Q: A tryptophan sits on a strand in this site, with another tryptophan and tyrosines nearby. The target is a pentapeptide repeat-containing protein from an unclassified Halodesulfovibrio, and the binder is an antibody Fv.

Target: MRQSHFELLSNGSRAWNNWRNEYPEVEPDLSSADLSEKNLSGYNLHSCNLQHATLANCDLQDVNLTNANLEGANLAGSYVYWTTLSNAKICMLQLAKANVWKPIM

Starting Fv: VH: EVQLQESGPGLVKPGGSLSLSCAASGFTFSNYYFSWVRQTPERGLEWVAYINTSDNTYYAPSTVKGRFTVSRDNAKNTLYLQMNSLTSEDTAVYYCAATSAKYVFAYLYWGQGTLVTVSS VL: DIQMTQSPASLSASVGDRVTITCRASENIKKYLAWYQQKPGKSPKLLVYNANNLAEGVPSRFSGSGSGTDFSLTISSLQPEDFATYYCQHGDRRSTTFGSGTKLEIK

Predicted starting complex, target first:
Amino acid sequence: MRQSHFELLSNGSRAWNNWRNEYPEVEPDLSSADLSEKNLSGYNLHSCNLQHATLANCDLQDVNLTNANLEGANLAGSYVYWTTLSNAKICMLQLAKANVWKPIM
Amino acid sequence: EVQLQESGPGLVKPGGSLSLSCAASGFTFSNYYFSWVRQTPERGLEWVAYINTSDNTYYAPSTVKGRFTVSRDNAKNTLYLQMNSLTSEDTAVYYCAATSAKYVFAYLYWGQGTLVTVSS
Amino acid sequence: DIQMTQSPASLSASVGDRVTITCRASENIKKYLAWYQQKPGKSPKLLVYNANNLAEGVPSRFSGSGSGTDFSLTISSLQPEDFATYYCQHGDRRSTTFGSGTKLEIK
Repeated sequence: MRQSHFELLSNGSRAWNNWRNEYPEVEPDLSSADLSEKNLSGYNLHSCNLQHATLANCDLQDVNLTNANLEGANLAGSYVYWTTLSNAKICMLQLAKANVWKPIM
Repeated sequence: EVQLQESGPGLVKPGGSLSLSCAASGFTFSNYYFSWVRQTPERGLEWVAYINTSDNTYYAPSTVKGRFTVSRDNAKNTLYLQMNSLTSEDTAVYYCAATSAKYVFAYLYWGQGTLVTVSS
Repeated sequence: DIQMTQSPASLSASVGDRVTITCRASENIKKYLAWYQQKPGKSPKLLVYNANNLAEGVPSRFSGSGSGTDFSLTISSLQPEDFATYYCQHGDRRSTTFGSGTKLEIK
């Protein structure tokens, strides 16, 4: 992961989403990050590298994960509610461990 | 101690506008989702509007009909509802309600309610 | 829109009785149903979320059950403070619907 991207994520969803809108070409590197139990609801994680990240028990409601790489990520117990997963790299086994409601494929 | 307290005037003429606020304390406001819910004896509890932690908003389409706007100010720990083009059918007690992902679409904290009367 | 059909509309019972009220959803809502208690002049109070999880501070005589479309709230031994109106609720943050309520009155 890139430490500056991880730190920016911790400034809250408004700061993160403003940065994503200002620099849409950037693909944040959150690979192997420990994001367990975080409230990420409404975050724009479009095209993020989340390979091997821990998202256990995260609130992912309304999160945009379009084109995100979730390969090897741990989603156990997370809340995948109205989460956009269009073209995300994720397998059904990872989703089976999450709480899923009406994801947007 | 968690508290939600609605404010706003009690009486408005038809066609008028009114802004409600809801002051919150006792929890990390920026981590919570909010709804406005209204109540009458005839129609019971009716959901009005919702706002998440990233200012994404959703409205009850047949109830609101494009007339209301929900917003939040995290620095002031305050939720708002702007209501325009009011009719007598908008007369109700208005509650603000707060929740988090733990409660899975249920609202844990409720304000005391504020009466809005729309009458000529 | 998901509709919540709550029954009965009213119920008379005595202190100590076992009371069950029901709520039916118009489509499968898994376990995403909550129960609220409301006393006159007060705001709703969350009793049960996720069909069967008791909210903090709620007495153990309250229990929720069900999944899919059919749900119930049971009070195992009714106390004087339990006379109130009870509402079921489903929502998904983009749409929220309440039942019409069950008024529980003292016999």

How do they meet?

A: All structures and outcomes here are computed, not measured, with each effect reflecting how a predicted interface is rated. Numbering runs sequentially along each chain. The light chain and CDR-H3 cover the target's Tyr79, Tyr81, Trp82 and Trp101, while CDR-H1 and CDR-H2 face a polar patch including Ser13, Arg14, Ser41 and Asp59. Each mutant is compared with the parent, the best design so far.

Q: What does heavy-chain D55Q+A101P do?

A: It ranks about the same, so the parent stays. In CDR-H2, Asp55 forms a salt bridge with the target's Arg14, which neutral glutamine only grazes. In CDR-H3, proline rests against the target's Asp59 and Tyr79 as alanine does. Heavy-chain Phe105 also loses Trp101. The substitutions' separate effects are unknown.

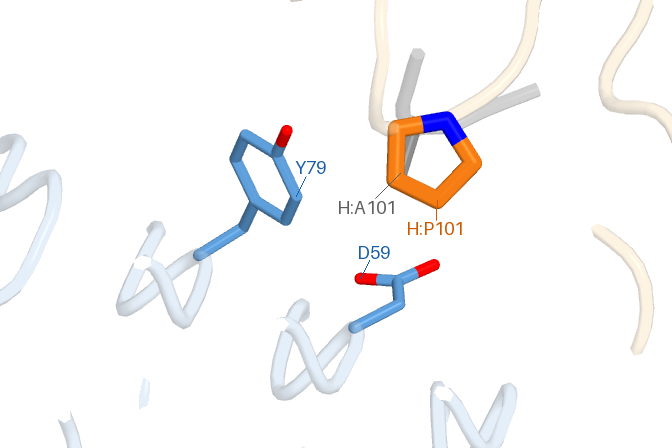
Heavy-chain A101P beside Asp59 and Tyr79, with the old side chain gray, the new one orange and target residues blue. Each close-up shows one of several predicted models, with close polar atoms joined by dashes; the discussion ignores those that don't recur across predictions.

Q: And heavy-chain L108V?

A: The ranking hardly moves, and leucine stays. Neither side chain at this CDR-H3 position keeps in touch with the target, which probably explains why shortening it matters so little.

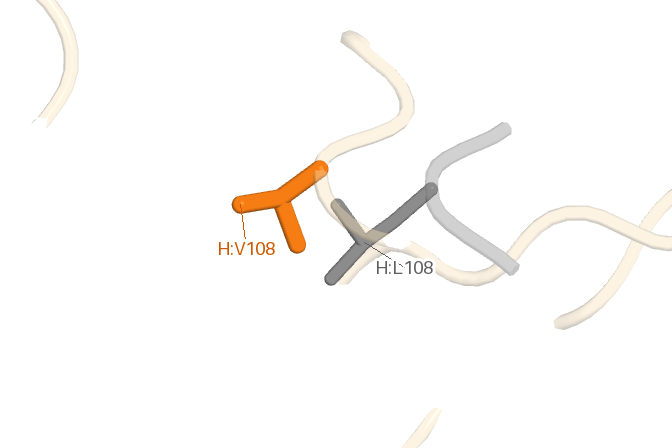
Heavy-chain L108V, with no target residue close enough to draw.

Q: How does light-chain K30M fare?

A: It ties with the parent and is set aside. Lys30 in CDR-L1 hydrogen-bonds to the target's Val100 backbone and lies against Trp101. Methionine keeps only the ring contact, while light-chain Asp92 gains a hydrogen bond to Trp82, perhaps compensating.

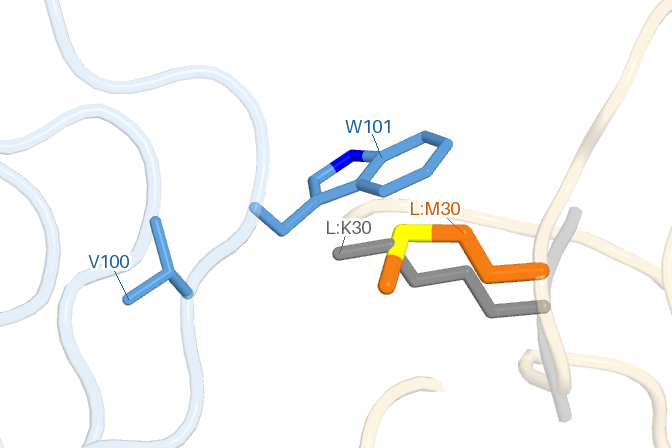
Light-chain K30M near the target's Val100 and Trp101.

Q: What about heavy-chain N56Q?

A: This mutant ranks better and becomes the parent. Asn56 in CDR-H2 has no lasting target contact, whereas the longer glutamine just reaches Gly42 and Asp62. Light-chain Glu27 loses its salt bridge to the target's Lys102. The extra reach may help, but such faint contacts hardly explain the gain.

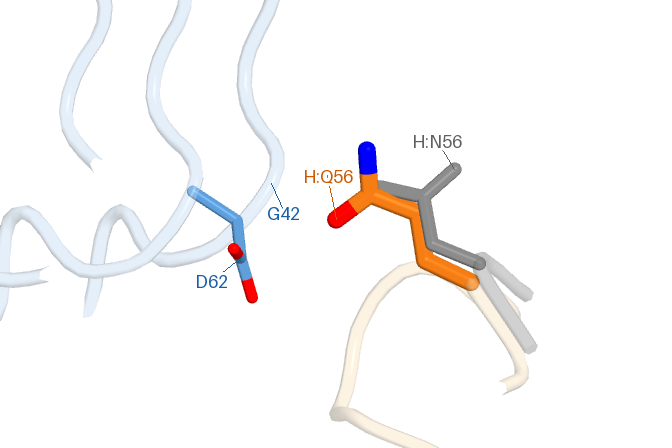
Heavy-chain N56Q near the target's Gly42 and Asp62.

Q: What happens with heavy-chain Y58I?

A: It ranks worse, so tyrosine stays. Tyr58 in CDR-H2 only brushes the target's Asp62. Isoleucine loses that touch, and heavy-chain Phe105 loses Trp101. The ring may support neighboring loops, since its own contact seems too small to account for the drop.

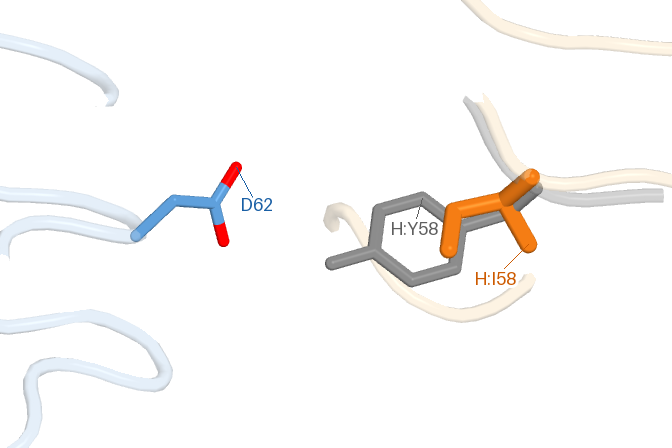
Heavy-chain Y58I near the target's Asp62.

Q: And heavy-chain F105G?

A: The two rank alike, and the parent stands. Glycine gives up this CDR-H3 ring's contacts with the target's Tyr81 and Trp101, and heavy-chain Tyr33 leaves Ser41. Gains elsewhere may offset that: heavy-chain Gln56 settles against Asp62, light-chain Glu27 regains Lys102, and light-chain Tyr32 hydrogen-bonds to Tyr81.

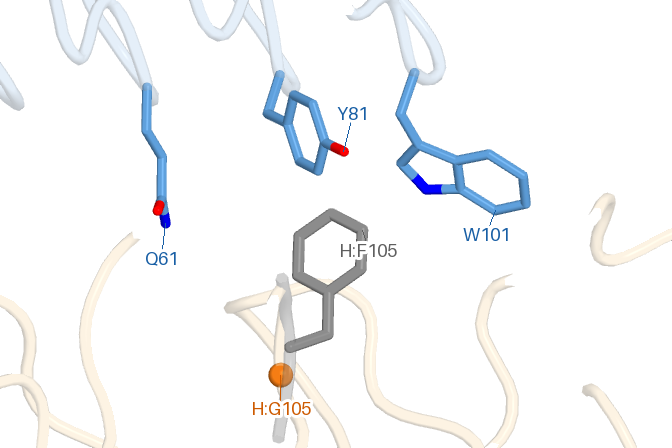
Heavy-chain F105G with the target's Gln61, Tyr81 and Trp101.

Q: What comes of light-chain R94Q?

A: No real change in rank, and arginine remains. Glutamine at this CDR-L3 position still leans on the target's Trp82 but cannot form the salt bridge with Asp62. Light-chain Asp92 and Arg93 also slip off Trp101 and Gln61, respectively. The charge appears dispensable in this parent.

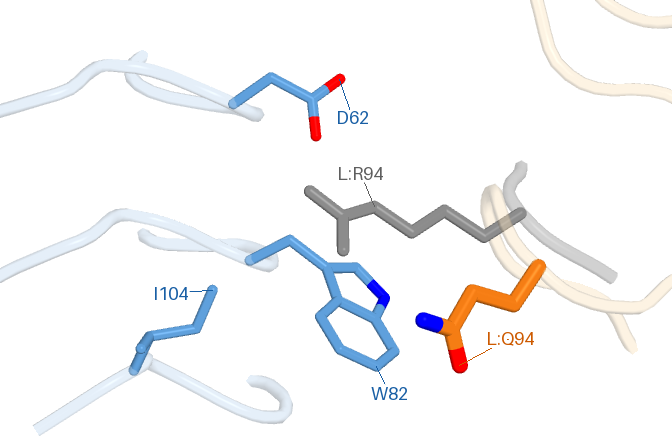
Light-chain R94Q with the target's Asp62, Trp82 and Ile104.

Q: How about light-chain I29L?

A: It ranks level and is not kept. Both isomers merely skim the target's Trp101 from CDR-L1. Light-chain Glu27 recovers its salt bridge with Lys102, with no evident benefit.

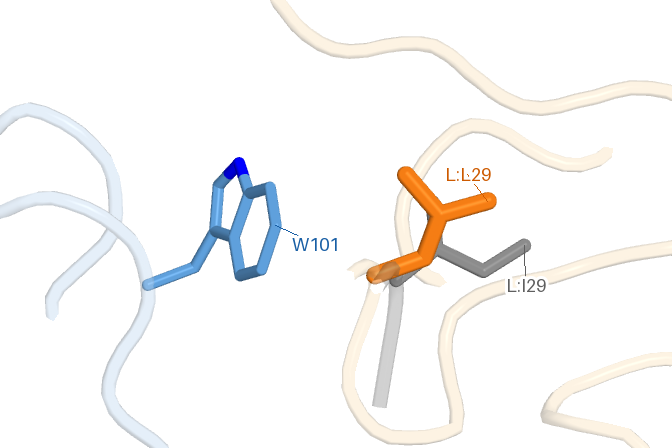
Light-chain I29L beside the target's Trp101.

Q: What does heavy-chain Y33H + light-chain Y32F do?

A: The pair ranks better, and both are carried forward. In CDR-H1, the smaller histidine keeps tyrosine's hydrogen bond to the target's Asp59 but no longer rests on Ser41. In CDR-L1, phenylalanine touches Tyr81 as well as Trp101, so dropping the hydroxyl may suit that aromatic surface. Heavy-chain Phe105 trades Trp101 for Gln61, which light-chain Arg93 leaves. Neither substitution can be credited alone.

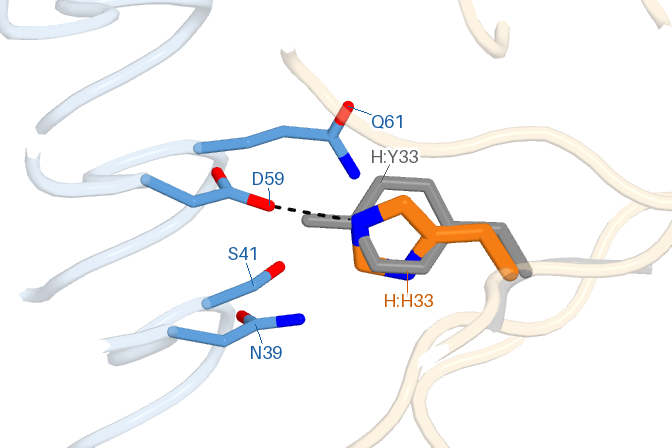
Heavy-chain Y33H with the target's Asn39, Ser41, Asp59 and Gln61.

Q: And light-chain D92A?

A: It ranks worse and is dropped. In this parent, Asp92 in CDR-L3 hydrogen-bonds to and nestles against the target's Trp82 and Trp101. Alanine has only a glancing contact with Gln61, and losing both tryptophans here plausibly explains the decline.

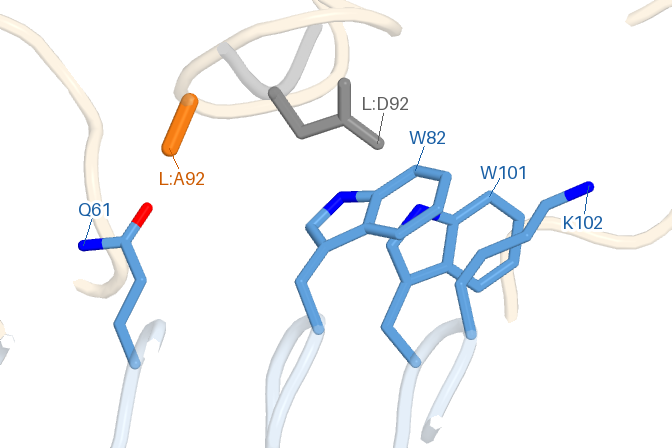
Light-chain D92A with the target's Gln61, Trp82, Trp101 and Lys102.

Q: What about heavy-chain F105G in this parent?

A: Now it ranks worse, so phenylalanine stays. The ring's contacts with the target's Gln61 and Tyr81 vanish, and light-chain His90 loses Trp101, while light-chain Arg93 picks up Gln61. The earlier compensating gains do not appear, and light-chain Phe32 lacks the hydroxyl to bond with Tyr81, which may explain the difference.

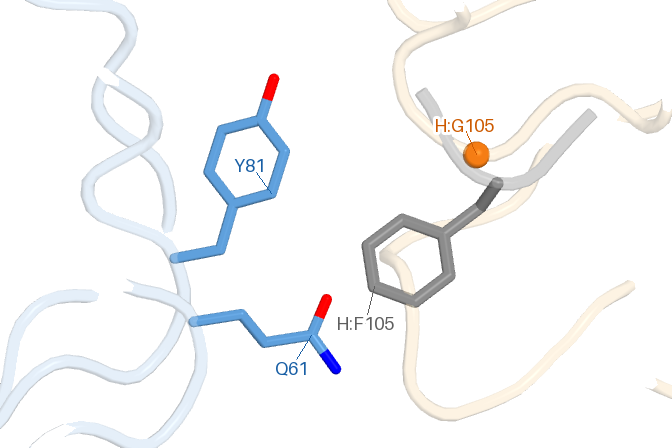
Heavy-chain F105G with the target's Gln61 and Tyr81.

Q: How does light-chain D92A+R93D fare?

A: Together they rank better, giving a new parent. Ala92 loses the target's Trp82 but sits against Trp101 and hydrogen-bonds to it through the backbone. Asp93 keeps arginine's contact with Trp82 while surrendering its salt bridge to Asp62, which light-chain Arg94 takes over. Heavy-chain Phe105 gains Trp82, and light-chain His90 loses Trp101. Since D92A alone ranks worse, R93D makes the difference alongside it, perhaps by letting CDR-L3 resettle. R93D by itself is untested.

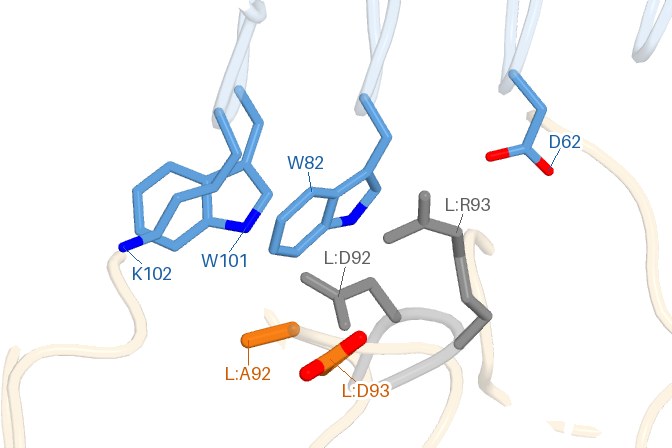
Light-chain D92A+R93D with the target's Asp62, Trp82, Trp101 and Lys102.

Q: And light-chain T96I?

A: The rank is essentially unchanged, and threonine stays. This CDR-L3 position makes no consistent target contact with either residue, so added hydrophobicity apparently has nothing to engage.

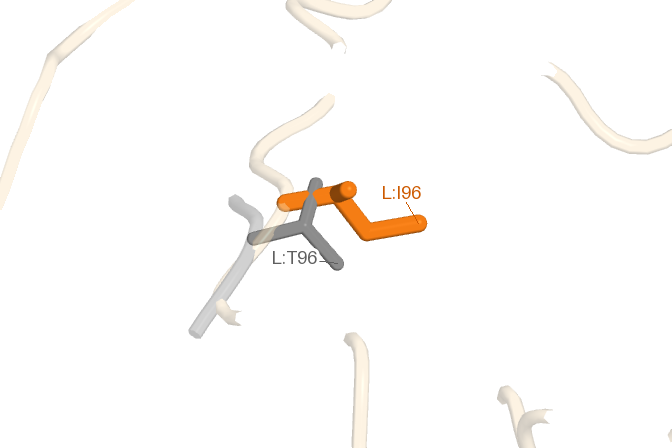
Light-chain T96I, with no target residue within drawing range.

Q: What happens with heavy-chain N31D?

A: It ranks alongside the parent, which is retained. This CDR-H1 residue hydrogen-bonds to the target's Asn39 through its backbone, which aspartate does equally. Light-chain Ala92 no longer lies snugly against Trp101, at no apparent cost.

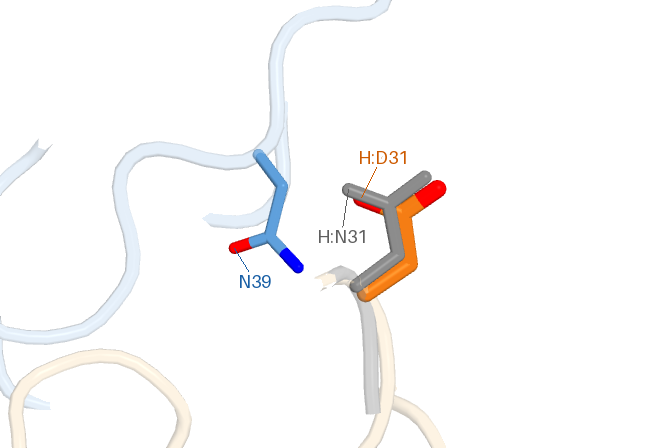
Heavy-chain N31D beside the target's Asn39.

Q: How about heavy-chain S54E?

A: This one ranks far worse and is discarded. Ser54 in CDR-H2 hydrogen-bonds to the target's Ser13 and Ser41 backbone while tucked against Gly42. Glutamate keeps Ser13 and Gly42 and reaches Asn17, but loses Ser41. Heavy-chain His33 exchanges its Asp59 hydrogen bond for contact with Gln61, which heavy-chain Phe105 loses. A long, charged side chain probably fits this spot poorly and displaces its neighbors.

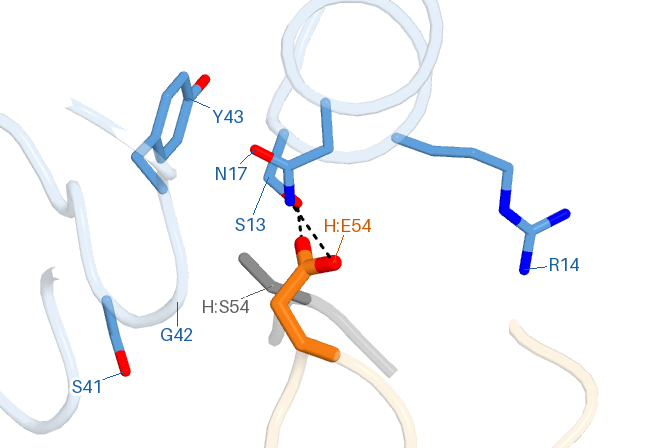
Heavy-chain S54E with the target's Ser13, Arg14, Asn17, Ser41, Gly42 and Tyr43.

Q: And heavy-chain V104G?

A: The mutant ranks better and replaces the parent. Val104 in CDR-H3 presses against the target's Tyr81, whereas glycine makes no sustained contact. The contacts do not explain the gain, though glycine may relieve crowding or let the loop bend more easily.

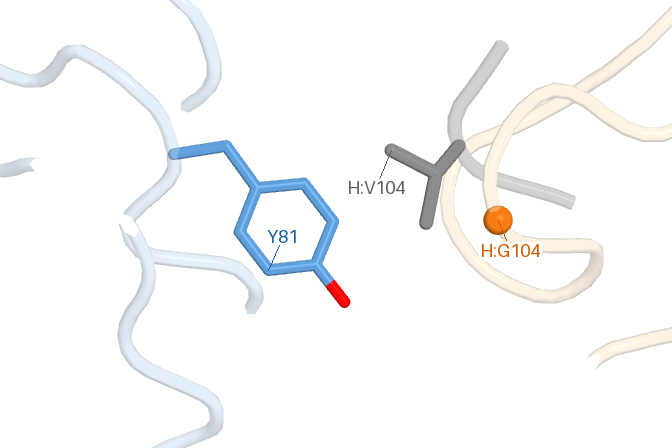
Heavy-chain V104G beside the target's Tyr81.

Q: Which design is best overall?

A: That mutant, which carries heavy-chain Y33H+N56Q+V104G and light-chain Y32F+D92A+R93D. It ranks far better than the start, and its interface is predicted with confidence, though real binding is unknown.

Final Fv: VH: EVQLQESGPGLVKPGGSLSLSCAASGFTFSNYHFSWVRQTPERGLEWVAYINTSDQTYYAPSTVKGRFTVSRDNAKNTLYLQMNSLTSEDTAVYYCAATSAKYGFAYLYWGQGTLVTVSS VL: DIQMTQSPASLSASVGDRVTITCRASENIKKFLAWYQQKPGKSPKLLVYNANNLAEGVPSRFSGSGSGTDFSLTISSLQPEDFATYYCQHGADRSTTFGSGTKLEIK

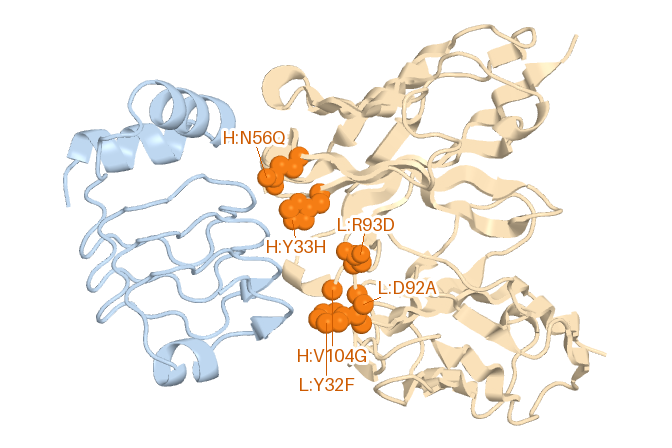
The final complex, with the target pale blue, the binder pale orange and side chains that differ from the start as orange spheres.

Q: What does this target want from a binder?

A: The predictions favor aromatic and compact side chains over its rings. Light-chain Phe32 covers Tyr81 and Trp101, with light-chain Lys30 and Ala92 also against Trp101 and Asp93 accompanying that alanine. Heavy-chain Phe105 meets Gln61 and Trp82, heavy-chain Ala101 fits against Asp59, Tyr79 and Tyr81, and glycine is preferred to valine at heavy-chain 104.

On the polar patch, they favor modestly sized hydrogen-bonding residues: heavy-chain Ser54 for Ser13 and Ser41, and heavy-chain His33 for Asp59. Glutamine is preferred to asparagine at heavy-chain 56. Salt bridges from heavy-chain Asp55 to Arg14 and light-chain Arg94 to Asp62 are present, though earlier mutants lacking either rank about the same.

The predictions weigh against glutamate at heavy-chain 54 above all, and also against isoleucine at heavy-chain 58, light-chain D92A without R93D, and removing the heavy-chain Phe105 ring once heavy-chain His33 and light-chain Phe32 are in place.